The target was a bacterial protein with a thioredoxin-like fold. The binding site combined a largely hydrophobic helix face with neighboring loops whose backbone was open to hydrogen bonding.

Target sequence: MQIKVIGTGCDKCDKLYGNTQEALTELGIEAQLEKVEDLLEIVKLGVMTSPSLMIDGKLVVSGQVVSKDKIKKLLRP

The starting binder was a 115-residue nanobody (VHH): QVQLQESGGGLVQAGGSLRLSCAVSGILSSISFLYWYRQAPGKQRELVAIIDSRGRSEYADSAKGRFTISRDNTKNTVYLQMDNLKPEDTAVYYCNAGRGHEHYWGQGTQVTVSS

In silico complex, binder last:
Amino acid sequence: MQIKVIGTGCDKCDKLYGNTQEALTELGIEAQLEKVEDLLEIVKLGVMTSPSLMIDGKLVVSGQVVSKDKIKKLLRP
Amino acid sequence: QVQLQESGGGLVQAGGSLRLSCAVSGILSSISFLYWYRQAPGKQRELVAIIDSRGRSEYADSAKGRFTISRDNTKNTVYLQMDNLKPEDTAVYYCNAGRGHEHYWGQGTQVTVSS
Repeated sequence: MQIKVIGTGCDKCDKLYGNTQEALTELGIEAQLEKVEDLLEIVKLGVMTSPSLMIDGKLVVSGQVVSKDKIKKLLRP
Repeated sequence: QVQLQESGGGLVQAGGSLRLSCAVSGILSSISFLYWYRQAPGKQRELVAIIDSRGRSEYADSAKGRFTISRDNTKNTVYLQMDNLKPEDTAVYYCNAGRGHEHYWGQGTQVTVSS
């Protein structure tokens, strides 16, 4: 499972990253979690808003911070 | 809803300069990323430059050292300064931005560089 937190590197980006990490830990899911802040990589991903959350190439959160509980629901398809 | 309007294109001799403008209807500071793309006839649309809401910028290899992207939040406008223009820079130039899940494109402005 590949998870990307994408954005400008702002405080909201850090909060979304932390909430995602906590959700993974609480569910016992092993995933490759990374921050994507490099502008050329963001262009390649086609992401237009910050912060954003991408799970296995699917943009599931756009332009907002969501709680760890919401992220846990997004991780349980 | 965001509307984007490009201007500043035209015909210029090789080695010359142009400054393109992208006027944004609404508040530019609320837009996370704004892109300049270009498309020459018969070619795929390609990235030229990107600027983010923090003022960080990056350029395609073809633009580095010659083009400068900048923003003026008080005028809700993003600029592309193009120096030392070459015939291969001939294209329609588009600005592109997003807000939420929505993607916005301008109508484009033609840049033609003669040898």

None of these binders was made or assayed, so all structures and binding outcomes are predictions. Numbering is sequential along each chain and follows no antibody scheme.

Initially, binder Phe33 in CDR1 lay among target residues including Leu39, Ile42 and Met48. Binder Ser32 and Tyr35 hydrogen-bonded to the backbone of target Ser50 and Val47, respectively. CDR2 covered the target's helix and Thr8, while CDR3 reached its Met48 and Ser62. Each variant was built on the best design so far, called the reference, and compared with it.

## Variant 1: position 32

The predicted verdict on serine 32 to valine was reduced binding. Binder Ser32 had rested against target Thr49 and Ser50, hydrogen-bonding to the latter's backbone. Valine has no side-chain group for such a bond, which may explain the loss, but the variant could not be placed reliably on the target.

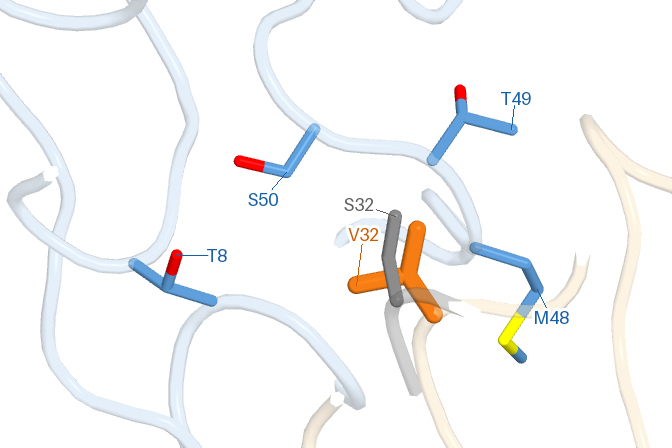
Serine 32 to valine, with the old side chain gray, the new one orange, and target Thr8, Met48, Thr49 and Ser50 blue. Throughout, dashed lines are the polar contacts of just the one model drawn; the text goes by what most predictions agree on, which may be fewer bonds.

## Variant 2: positions 32, 98 and 103

The binder was modified through serine 32 to asparagine, glycine 98 to alanine and histidine 103 to arginine, and its predicted affinity fell sharply. All three original residues had bordered the target's Met48 to Ser50 loop, Gly98 only lightly. Larger side chains may have crowded that loop, but no dependable complex emerged and no single mutation could be blamed.

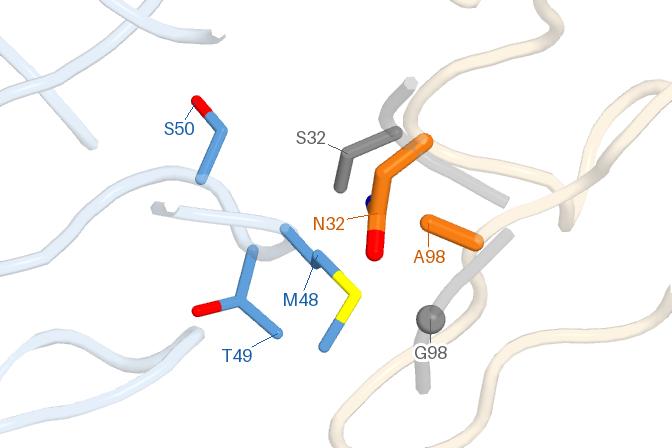
Serine 32 to asparagine and glycine 98 to alanine beside target Met48, Thr49 and Ser50.

## Variant 3: positions 33 and 56

Phenylalanine 33 to leucine with arginine 56 to leucine was predicted to impair binding severely. Binder Phe33 had bridged the target's helix and loops, while Arg56 had bonded to the backbone of target Glu37. Leucine supplies neither a broad ring nor a side-chain hydrogen-bond donor, so either loss could have mattered. The resulting binding geometry was uncertain.

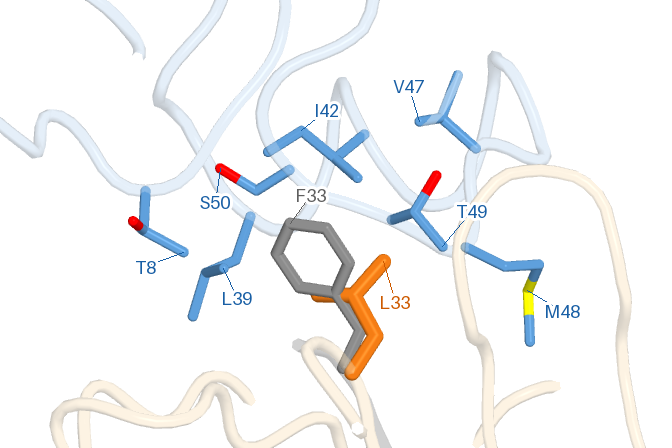
Phenylalanine 33 to leucine, overlaid on the reference pose among target Leu39, Ile42 and Met48.

## Variant 4: positions 54, 58 and 103

Given arginine 54 to tyrosine, glutamate 58 to lysine and histidine 103 to proline, binding was expected to improve, and this became the reference. Binder Lys58 kept the packing against target Leu39 and Leu40 and added a salt bridge to target Asp38. Binder Tyr54 lay against target Cys10, where arginine had engaged Thr8, and binder Pro103 maintained contact with target Met48.

Elsewhere, binder Asp52 and Arg56 gained hydrogen bonds to target Thr8, while binder Phe33 left target Gly7 and Thr8, and binder Tyr35 lost its hydrogen bond. Placing a positive charge beside an aspartate plausibly helped, although that mutation was never isolated.

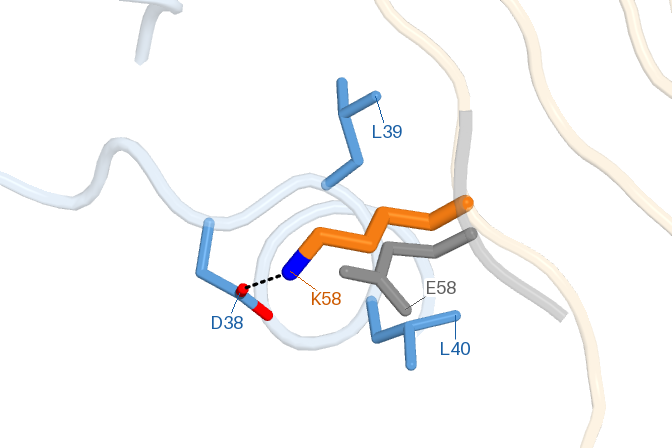
Glutamate 58 to lysine beside target Asp38, Leu39 and Leu40.

## Variant 5: position 32

The computed verdict for serine 32 to valine on the new reference was much worse binding. Again the hydroxyl that had bonded to target Ser50 was removed, and again no reliable pose was found. The repetition suggested that a branched, nonpolar group suited this stretch of target backbone poorly.

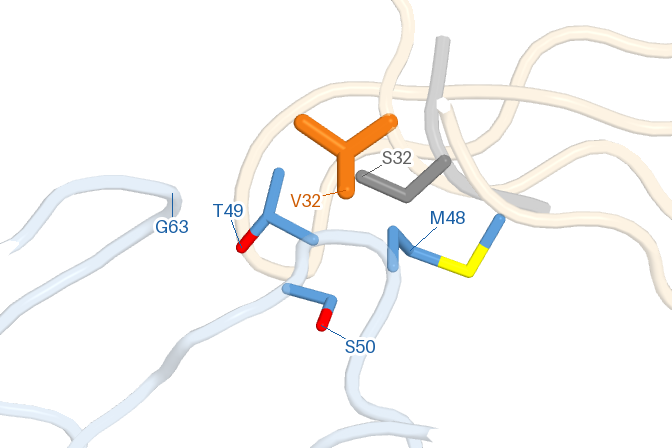
Serine 32 to valine near target Met48, Thr49, Ser50 and Gly63.

## Variant 6: positions 52 and 58

Once aspartate 52 to tyrosine and lysine 58 to arginine were introduced, binding was expected to drop far below the reference. Binder Asp52 had hydrogen-bonded to target Thr8, and Lys58 had paired with target Asp38. Since arginine preserves the charge, the bulky tyrosine seemed the likelier cause, but the mutations came together and the complex was unresolved.

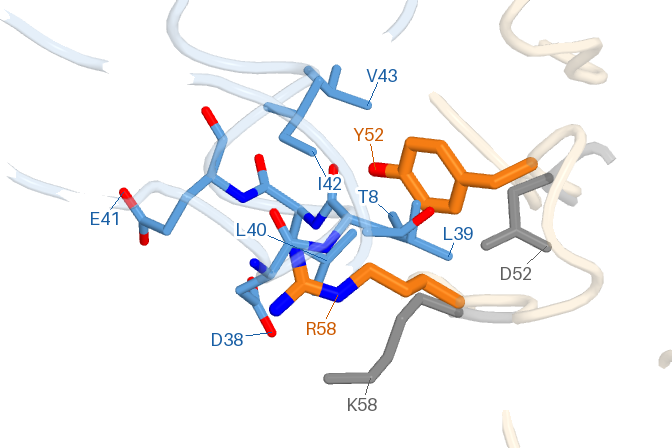
Aspartate 52 to tyrosine and lysine 58 to arginine, overlaid on the reference pose near target Thr8, Asp38 and Leu39.

## Variant 7: positions 35, 54 and 56

The verdict on tyrosine 35 to glycine, tyrosine 54 to phenylalanine and arginine 56 to serine was greatly reduced predicted binding, with no trustworthy pose. Glycine removed the ring covering target Val43 and Met48, and serine was probably too short to replace arginine at target Thr8. The ring that had met target Cys10 lost only its hydroxyl, chemically the mildest change.

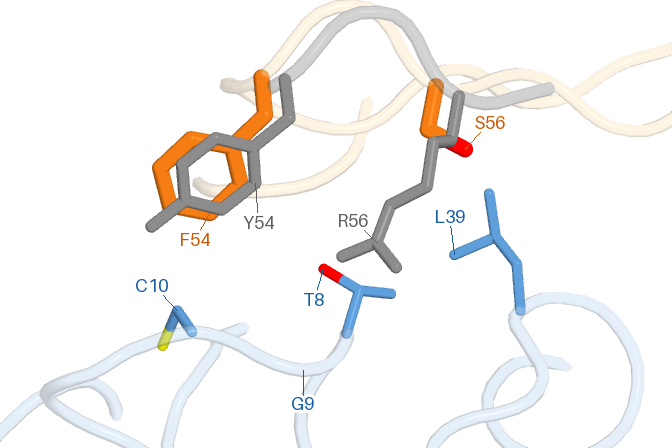
Tyrosine 54 to phenylalanine and arginine 56 to serine near target Thr8, Gly9, Cys10 and Leu39.

## Variant 8: position 101

With histidine 101 to glutamine as the only modification, predicted affinity rose, and the mutation was carried forward. Binder His101 had made no lasting contact in the reference. Gln101 hydrogen-bonded to the backbone of target Gly46, Met48 and Thr49 and to the Thr49 side chain, and packed against target Val47, Met48 and Leu59. A flexible amide that both donates and accepts hydrogen bonds apparently suited this loop, outweighing the lost contact between binder Ile50 and target Val43.

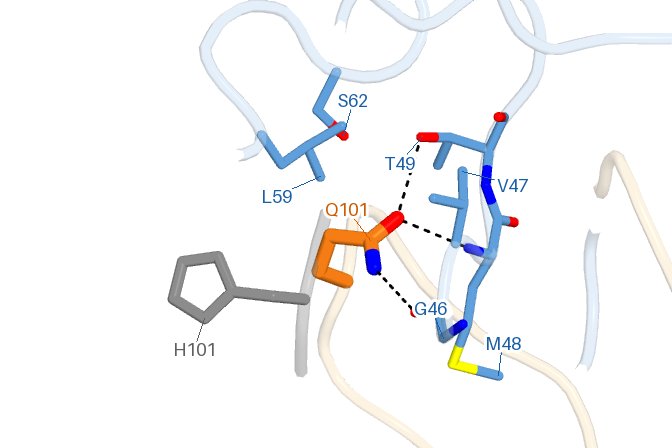
Histidine 101 to glutamine beside target Gly46, Val47, Met48, Thr49 and Leu59.

## Variant 9: position 57

Serine 57 to proline was modelled as a large impairment. Both residues only grazed target Leu39, and binder Phe33 even regained contact with target Thr8, so the contacts did not explain the result. Proline may have strained the CDR2 backbone.

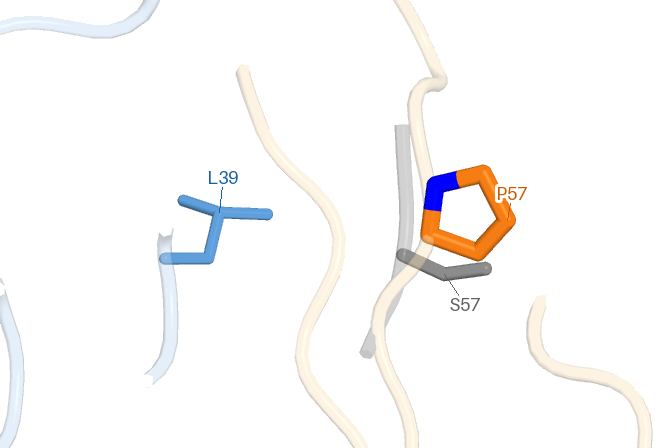
Serine 57 to proline near target Leu39.

## Variant 10: position 102

Given glutamate 102 to arginine, expected binding was essentially unaltered, and the reference stayed. Neither side chain held a consistent contact with the target, which probably explained why even a charge reversal mattered so little.

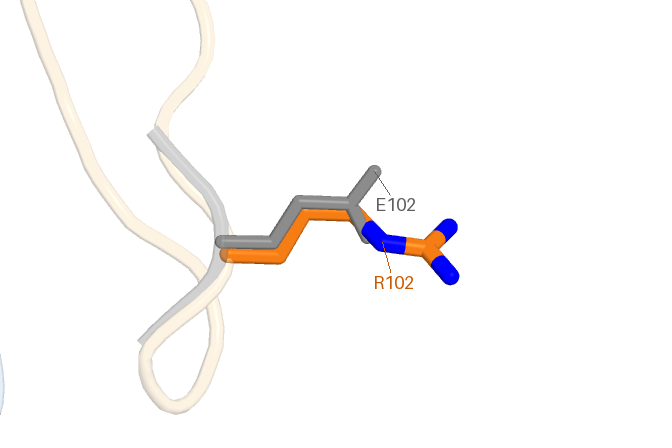
Glutamate 102 to arginine, with no target residue close enough to draw.

## Variant 11: positions 32, 54 and 101

For serine 32 to aspartate, tyrosine 54 to arginine and glutamine 101 to tyrosine, the predicted verdict was roughly steady binding, so none was kept. Binder Asp32 preserved the bond to target Ser50. Binder Arg54 bonded to the backbone of target Thr8, while binder Asp52 and Arg56 lost their bonds to that residue. Binder Tyr101 gave up glutamine's hydrogen bonds but lay against target Gly46, Val47 and Leu59. With some extra packing elsewhere, gains and losses may have cancelled.

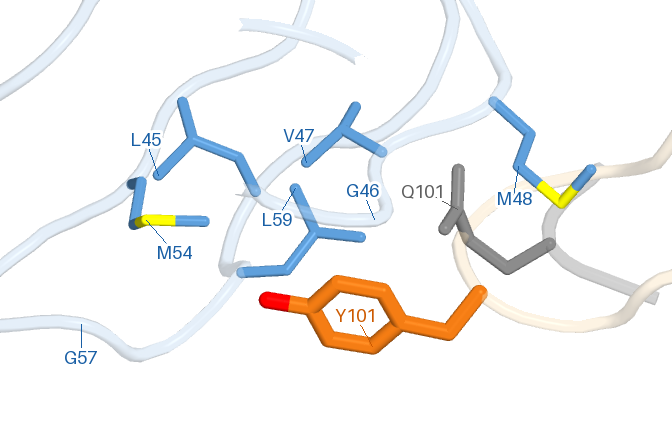
Glutamine 101 to tyrosine beside target Gly46, Val47, Met48 and Leu59.

## Variant 12: positions 28 and 102

Once leucine 28 to aspartate was combined with glutamate 102 to arginine, binding was expected to increase, and both entered the reference. Binder position 28 made no persistent contact before or after, and Arg102 merely brushed target Met48. However, binder Gly100 gained a backbone-to-backbone bond with target Met48, and binder Ile50 returned to target Val43. Binder Gln101 lost its hold on target Met48 and its bond to Gly46.

Since Arg102 alone had been neutral, the benefit presumably came from Asp28 or from the pairing, perhaps through a shift in loop conformation.

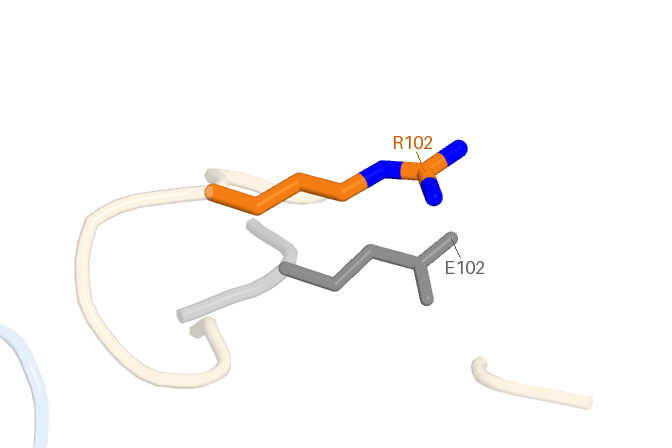
Glutamate 102 to arginine, with no target residue within drawing range.

## Variant 13: positions 96 and 97

The computed verdict on asparagine 96 to proline and alanine 97 to arginine was far weaker binding. Both positions still only skimmed target Met48. Binder Tyr35 recovered its bond to target Val47, but binder Lys58 lost its salt bridge to target Asp38. A rigid proline and a bulky arginine at the base of CDR3 may have altered how the whole binder sat.

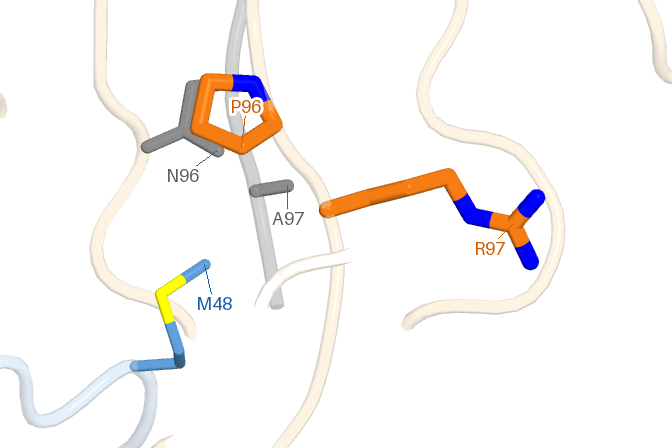
Asparagine 96 to proline and alanine 97 to arginine near target Met48.

## Variant 14: positions 35, 54 and 59

The binder was altered through tyrosine 35 to asparagine, tyrosine 54 to phenylalanine and tyrosine 59 to arginine, and its predicted affinity fell. Binder Asn35 lost target Val43 and scarcely reached Met48, which also lost contact with binder Pro103. Binder Phe54 still met target Cys10, and position 59 gave up only a glancing contact with target Leu40. The missing ring at position 35 was therefore the likeliest cause.

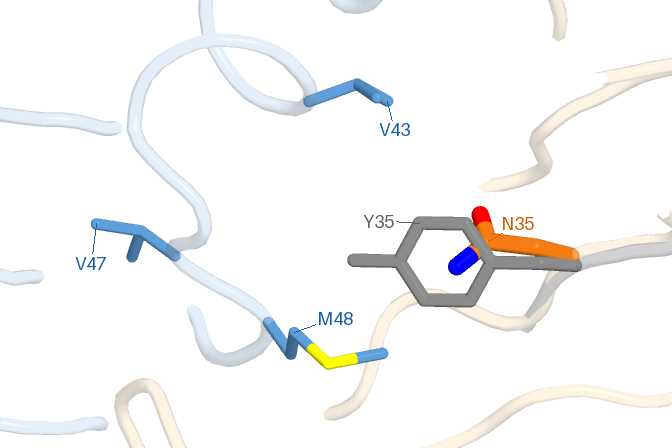
Tyrosine 35 to asparagine beside target Val43, Val47 and Met48.

## Variant 15: position 33

Phenylalanine 33 to arginine brought a severe predicted impairment. Binder Phe33 had nestled among target Leu39, Ile42 and Val47 through Ser50, with a backbone bond to Met48. The variant had no convincing placement, probably because burying a charge in this mostly nonpolar hollow was costly.

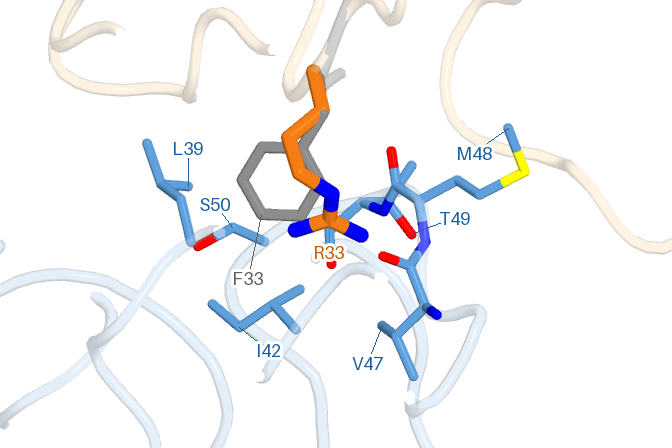
Phenylalanine 33 to arginine, overlaid on the reference pose among target Leu39, Ile42, Val47 and Met48.

## Variant 16: position 100

Given glycine 100 to glutamine, binding was expected to diminish. The backbone of binder Gly100 had hydrogen-bonded to target Met48 and Thr49, whereas Gln100 kept no stable contact. Glycine's small size and conformational freedom had probably allowed that close approach.

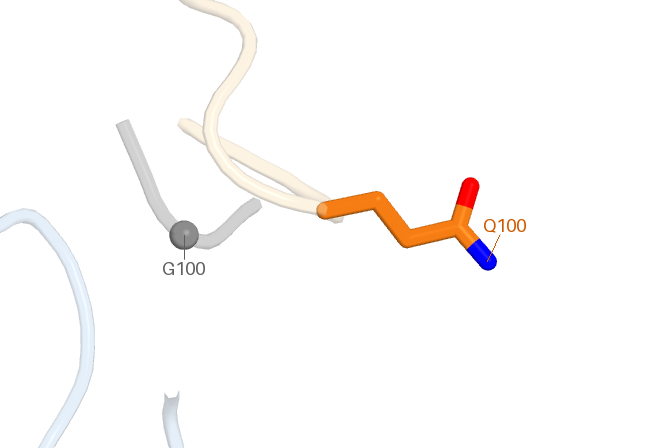
Glycine 100 to glutamine, with the old binder overlaid on the new pose and no target residue near enough to draw.

## Variant 17: positions 54 and 101

For tyrosine 54 to arginine and glutamine 101 to leucine, the predicted verdict was about level, and the reference was retained. Binder Arg54 kept contact with target Cys10 and bonded to the backbone of target Thr8 and Gly9, while binder Asp52 traded its hydrogen bond for packing against target Leu39. Binder Leu101 lost glutamine's bond to target Leu45 but still covered target Gly46, Val47 and Leu59. Either both mutations were tolerated or their effects offset each other.

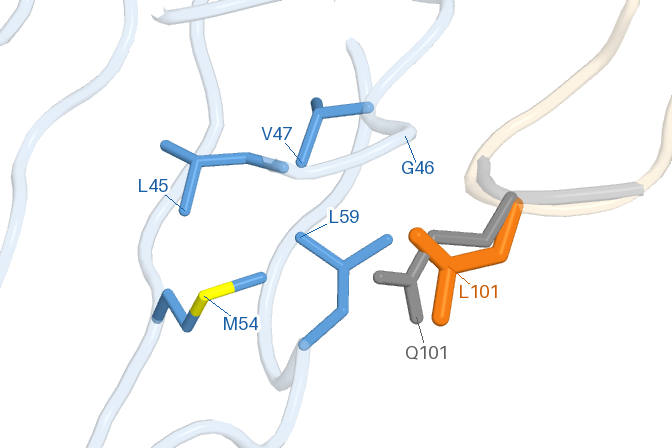
Glutamine 101 to leucine beside target Leu45, Gly46, Val47 and Leu59.

## The overall result

The best design was variant 12, predicted to bind far better than the start, with a confidently modelled interface. Its new residues were Asp28, Tyr54, Lys58, Gln101, Arg102 and Pro103.

Final sequence: QVQLQESGGGLVQAGGSLRLSCAVSGIDSSISFLYWYRQAPGKQRELVAIIDSYGRSKYADSAKGRFTISRDNTKNTVYLQMDNLKPEDTAVYYCNAGRGQRPYWGQGTQVTVSS

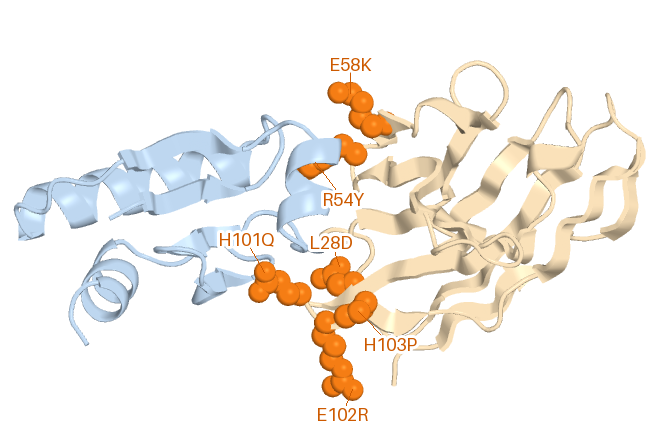
The final complex, with the target pale blue, the binder pale orange and the side chains changed from the start as orange spheres.

The predictions favored an aromatic center, with binder Phe33 between the target's helix and Met48 loop and binder Tyr35 over target Val43 and Met48. Binder Leu47 and Ile50 completed the helix packing but were never varied. At the edge, the preferred design paired binder Lys58 with target Asp38 and binder Asp52 with target Thr8.

They also favored close backbone pairing along the target's Met48 to Ser50 loop, supplied by binder Ile31, Phe33 and Gly100. At neighboring binder position 32, serine was preferred to valine, and aspartate was tolerated in combination. Glutamine outperformed histidine at binder position 101, although tyrosine or leucine held level in variants that also carried Arg54.

The changes to avoid, according to these predictions, were a charge at binder position 33, valine at 32, a large side chain at 100 and proline at 57. Smaller residues at 33 or 35, a bulky ring at 52, and proline with arginine at 96 and 97 were also disfavored, though only as parts of combined changes.